Antibody Fv design against ribonuclease VapC

The target, ribonuclease VapC from a Caldilineaceae bacterium: MADSRICVDTDIVVDYLQGKHDAFINAILRFDACITSITLFELESVATLTTRQTQLLYQVYLAVNTLPFDDEAARHTARIMKEHRANERQLGLNDALVAGICVAAQVPLLTRKVRSFRYVEDLQVITPEDLAEI

The starting Fv: VH: EVQLVESGGNLVQPGGSLRLSCEVSGFTVSDYFMSWVRQAPGQGLEWLSIINDRDMIEYAESVKDRFTISRPDSKNTLYLQMNSLRAEDTGTYFCARIEKIGRHKKMVWGQGTTVTVSS VL: DIQMTQSPSSLSASVGDRVTITCQASQDVLFFLNWYQQKPGKAPKLLIYGASKLQTGVSSKFSGSGSGTHFTLTISSLQPEDIATYYCQQLFDVPFSFGGGTKVEIK

The site is mostly helical. Target Tyr58, Tyr61 and Leu62 meet the heavy chain and part of CDR-L3, while target Ile25, Ile28 and Leu29 form a hydrophobic patch under CDR-L1. Target Asp3 and Asp32 face basic residues in CDR-H3. Binder residues are marked heavy or light and numbered sequentially along each chain. All structures and binding outcomes here are computed predictions, not laboratory measurements.

1. What happens with heavy F33L and light D93Y? Predicted affinity is far lower than at the start. Heavy Phe33 rests against target Tyr58, Tyr61 and Leu62, while light Asp93 pairs with target Arg52 and hydrogen-bonds to target Gln59. The candidate cannot be placed reliably, and either mutation could be responsible.

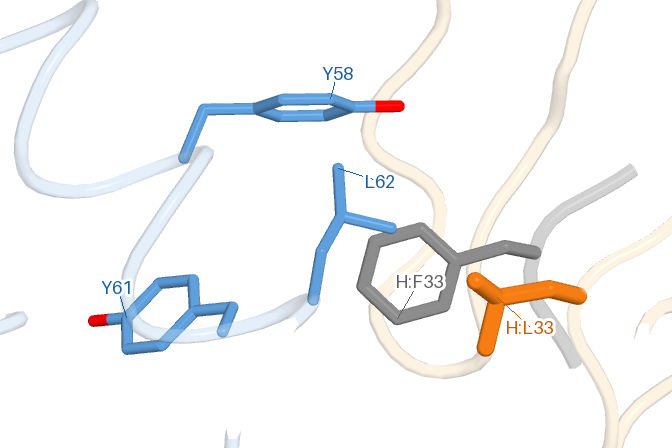
Heavy F33L beside target Tyr58, Tyr61 and Leu62, with the old side chain gray, the new one orange and the target's residues blue. These views use one predicted model apiece and draw its polar contacts as dashes; a bond that most other predictions lack is treated as absent in the text.

2. How does heavy N52L fare in CDR-H2? It scores far below the starting design. Heavy Asn52 lies against target Tyr58, and with leucine no dependable binding arrangement emerges. This spot may suit a compact polar amide better than a branched hydrocarbon.

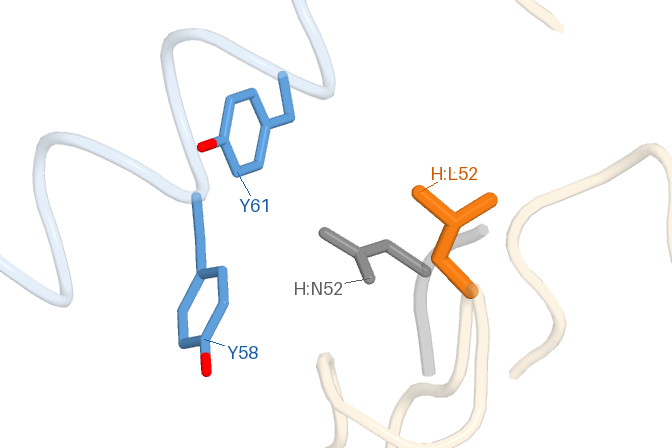
Heavy N52L beside target Tyr58 and Tyr61.

3. What does heavy K100T do in CDR-H3? It brings a large predicted loss. Heavy Lys100 forms a salt bridge with target Asp32, hydrogen-bonds to the backbone of target Ala63 and touches target Val64. The candidate's placement is uncertain, plausibly because threonine has neither the charge nor the reach.

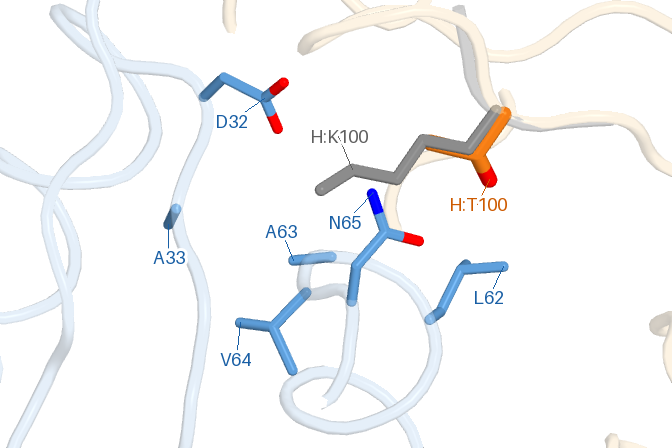
Heavy K100T, laid onto the earlier design's pose, near target Asp32, Ala63 and Val64.

4. What about light V94I in CDR-L3? Predicted affinity is higher, and this candidate becomes the running best. Both side chains contact target Tyr58, so isoleucine's extra carbon may simply fill the space better. Elsewhere, the backbone of heavy Met56 gains a hydrogen bond to target Tyr58, and heavy Arg54 loses one to target Thr66.

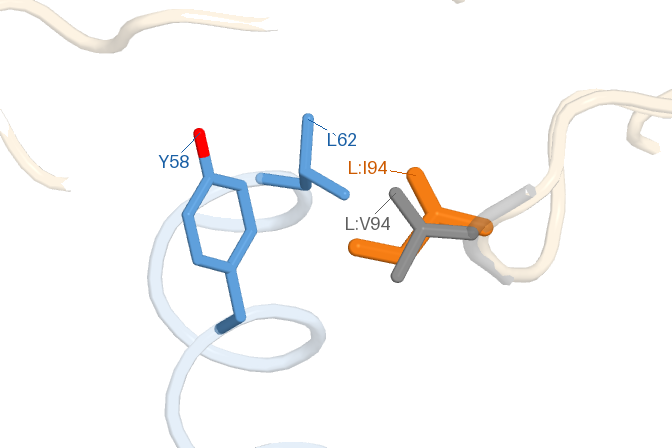
Light V94I beside target Tyr58 and Leu62.

5. How do heavy R54L, H104N and K105R fare with light F96L? They give a predicted gain, and all four are carried forward. Heavy Leu54 keeps contact with target Leu40 and Tyr61 but gives up the salt bridge to target Glu44. Heavy Arg105 lies against target Leu62 and Ala63, where lysine only grazed the former, while light Leu96 largely withdraws from target Leu62. Heavy position 104 has no lasting contact either way. No single mutation can take the credit.

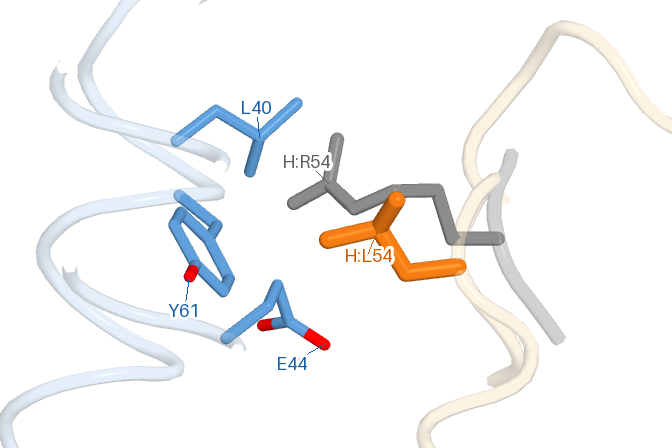
Heavy R54L beside target Leu40, Glu44 and Tyr61.

6. What follows from light D93S? Predicted affinity is about unchanged, and the running best keeps aspartate. A hydrogen bond to target Gln59 gives way to a glancing contact, which suggests that this bond contributes little here.

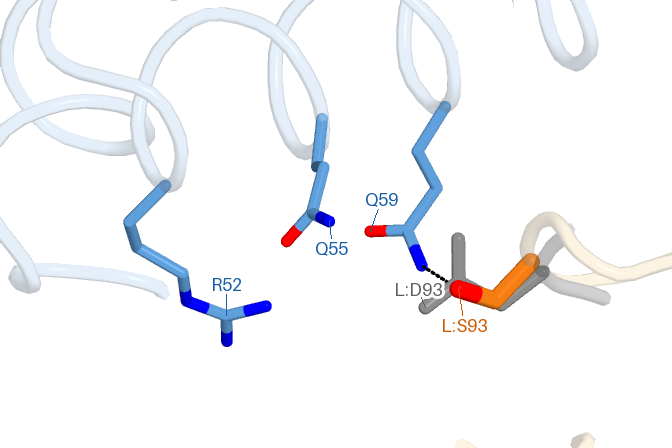
Light D93S beside target Arg52, Gln55 and Gln59.

7. What do heavy V29F and E58Y do together? The candidate scores above the running best and replaces it. Heavy Glu58 lies against target Tyr58, whereas the new heavy tyrosine contacts target Gln55 and hydrogen-bonds to it. Light Asp1 also gains a bond to that glutamine, and heavy Met56 reaches target Leu57, though heavy Leu54 leaves target Tyr61. Heavy position 29 makes no lasting contact, so the tyrosine seems the likelier contributor, but it is not tested alone.

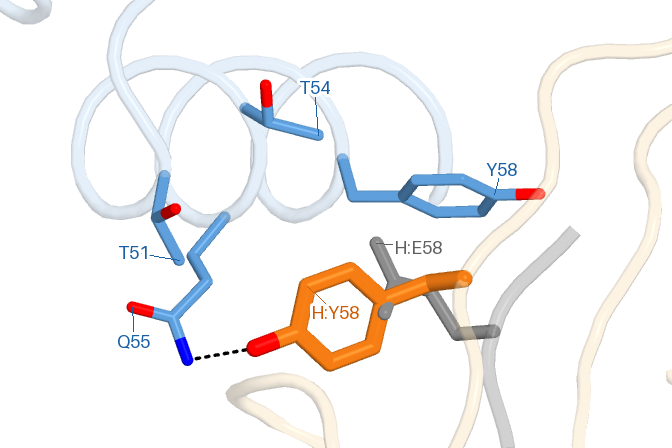
Heavy E58Y beside target Thr54, Gln55 and Tyr58.

8. What comes of heavy F33Y, N52W and I57V with light D93K? This is a far poorer predicted binder, with no reliable placement. In the running best, heavy Phe33 and Asn52 sit against target Tyr58, which heavy Ile57 only brushes, and light Asp93 pairs with target Arg52. Larger rings may crowd the tyrosine, and lysine may repel the arginine.

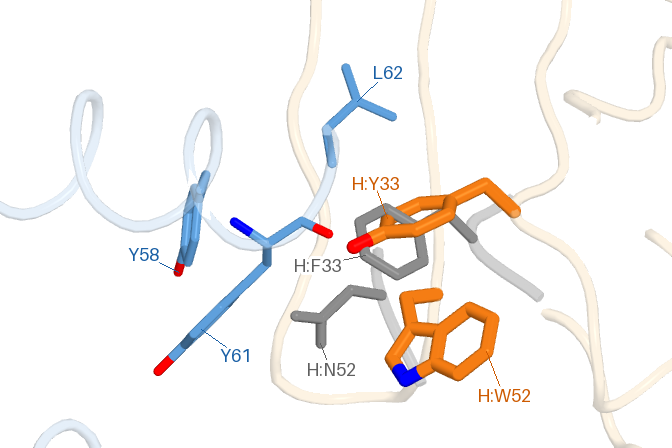
Heavy F33Y and N52W beside target Tyr58, Tyr61 and Leu62.

9. How does the pair heavy K100N and R103L perform? It scores far below the running best. Heavy Lys100 and Arg103 form salt bridges with target Asp32 and Asp3, respectively. Neutral replacements cannot do this, which may explain why the candidate finds no convincing position on the target.

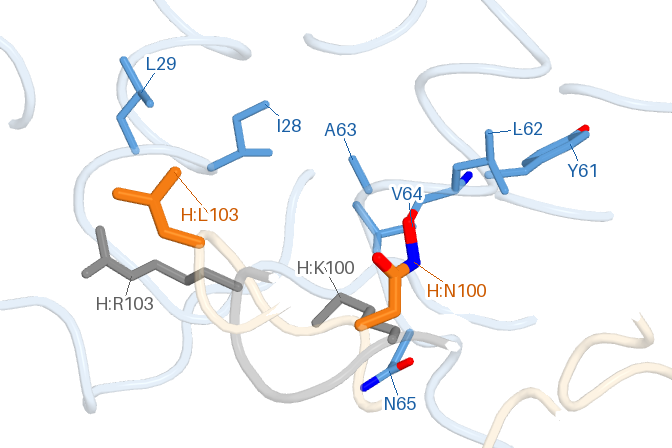
Heavy K100N and R103L with target Ile28, Leu29, Ala63 and Val64.

10. What is the effect of heavy I50G and I51M? The predicted loss is large. Heavy Ile50 presses on target Tyr58 and heavy Ile51 skims it, but neither replacement holds a target contact. Hydrogen bonds from heavy Asn52 and heavy Tyr58 also vanish. Glycine may leave a cavity and loosen CDR-H2, though methionine could contribute too.

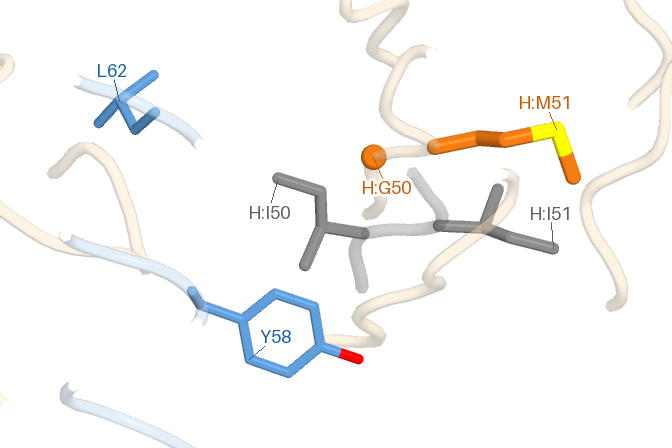
Heavy I50G and I51M beside target Tyr58 and Leu62.

11. Where do light I94V and L96Y lead? Predicted affinity is much lower. Light Val94 keeps isoleucine's contacts with target Gln55 and Tyr58, and light Tyr96 meets target Leu62 more fully than leucine does. However, heavy Lys100 loses its salt bridge to target Asp32, and light Asp1 its bond to target Gln55. The pair may shift the Fv at the expense of contacts elsewhere.

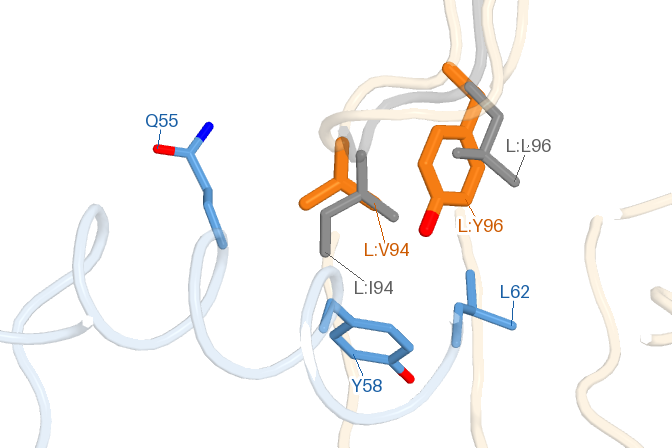
Light I94V and L96Y beside target Gln55, Tyr58 and Leu62.

12. What about heavy F33M, M56F, R103W and R105L? The candidate scores far below the running best and cannot be positioned with confidence. The mutations reshape heavy Phe33 and Met56, which cover target Tyr58 and Tyr61, and remove arginines that bond to target Asp3 and the backbone of target Leu62. Shape and charge change together, so their effects cannot be separated.

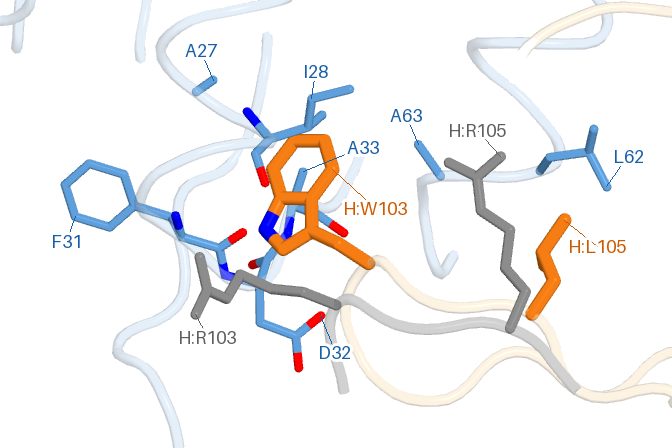
Heavy R103W and R105L, laid onto the earlier design's pose, near target Phe31, Asp32, Leu62 and Ala63.

13. What does heavy R103L do alone? It causes a large predicted loss, and the binding arrangement becomes uncertain. Heavy Arg103 pairs with target Asp3, lies against target Phe31 and hydrogen-bonds to the backbone of target Leu29. Leucine offers only a shorter, nonpolar surface, so arginine's reach and charged tip appear important.

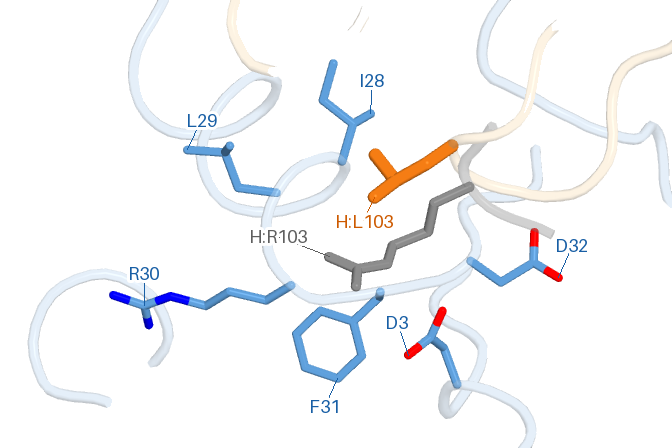
Heavy R103L, laid onto the earlier design's pose, near target Asp3, Leu29 and Phe31.

14. How do light F92I and I94L fare? They make a much poorer predicted binder. Light Phe92 spans target Ile25 and Gln59, whereas isoleucine only grazes the glutamine. Light Leu94 still meets target Tyr58 but loses the contact and backbone hydrogen bond with target Gln55. Both mutations preserve hydrophobicity, which suggests that shape matters here.

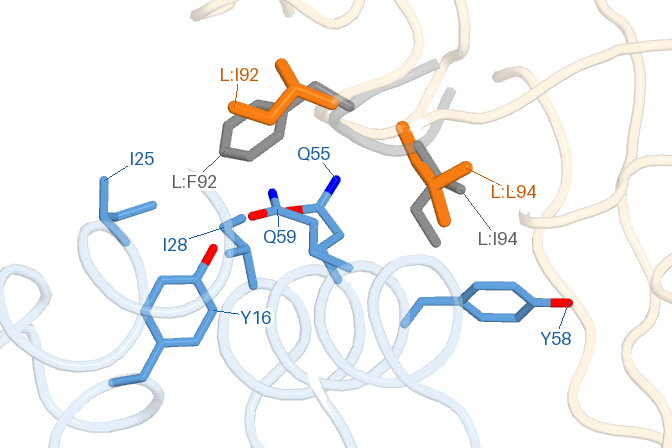
Light I94L and F92I beside target Ile25, Gln55, Tyr58 and Gln59.

15. What results from heavy Y58M, N104D and R105L with light I94V? Predicted affinity is lower than for the running best. Heavy Met58 touches target Tyr58 instead of bonding to target Gln55, and light Val94 keeps its backbone bond to that glutamine but no longer rests against it. Heavy Leu105 still touches target Leu62 but loses the hydrogen bond there and the contact with target Ala63. Heavy position 104 stays off the target. The cost may be shared among these mutations.

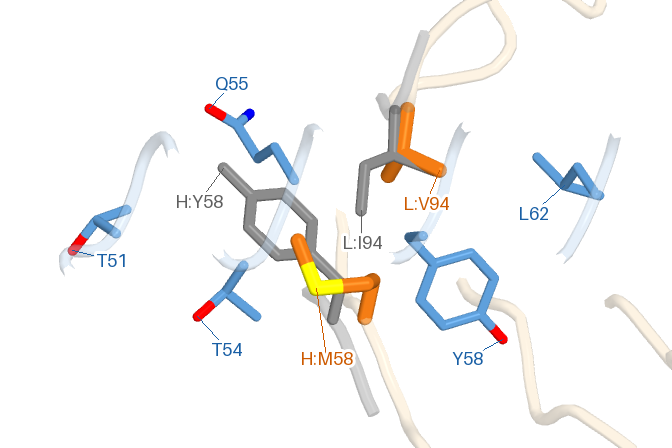
Light I94V and heavy Y58M beside target Gln55, Tyr58 and Leu62.

The best design overall is candidate 7, which carries heavy V29F, R54L, E58Y, H104N and K105R with light V94I and F96L. Its predicted affinity is far higher than the starting design's, and its interface is modelled with confidence.

Its sequence: VH: EVQLVESGGNLVQPGGSLRLSCEVSGFTFSDYFMSWVRQAPGQGLEWLSIINDLDMIYYAESVKDRFTISRPDSKNTLYLQMNSLRAEDTGTYFCARIEKIGRNRKMVWGQGTTVTVSS VL: DIQMTQSPSSLSASVGDRVTITCQASQDVLFFLNWYQQKPGKAPKLLIYGASKLQTGVSSKFSGSGSGTHFTLTISSLQPEDIATYYCQQLFDIPLSFGGGTKVEIK

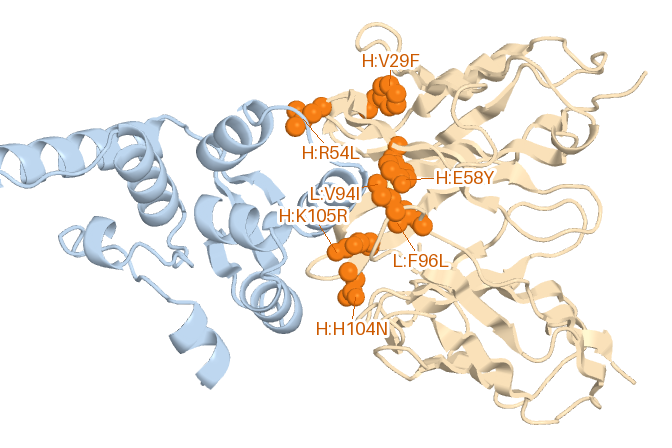
The final complex, with the target pale blue, the binder pale orange and side chains that differ from the start as orange spheres.

The predictions favor long, basic side chains at heavy 100 and 103, facing target Asp32 and Asp3, and asparagine over leucine at heavy 52, beside target Tyr58. Single mutations support each of these, as well as isoleucine over valine at light 94. Not every polar contact is needed, since the salt bridge to target Glu44 is lost in an improved candidate and light 93 tolerates serine.

Less directly, combined mutations favor heavy Phe33, Ile50 and Met56 as a hydrophobic cover for target Tyr58, a hydrogen-bonding tyrosine at heavy 58 for target Gln55, arginine at heavy 105 near target Leu62, and an aromatic ring at light 92. Light Leu30, Phe31 and Phe32 cover the patch around target Ile28 but remain untested. The predictions argue against neutralizing heavy 100 or 103 and, more tentatively, against crowding or hollowing out the pocket around target Tyr58.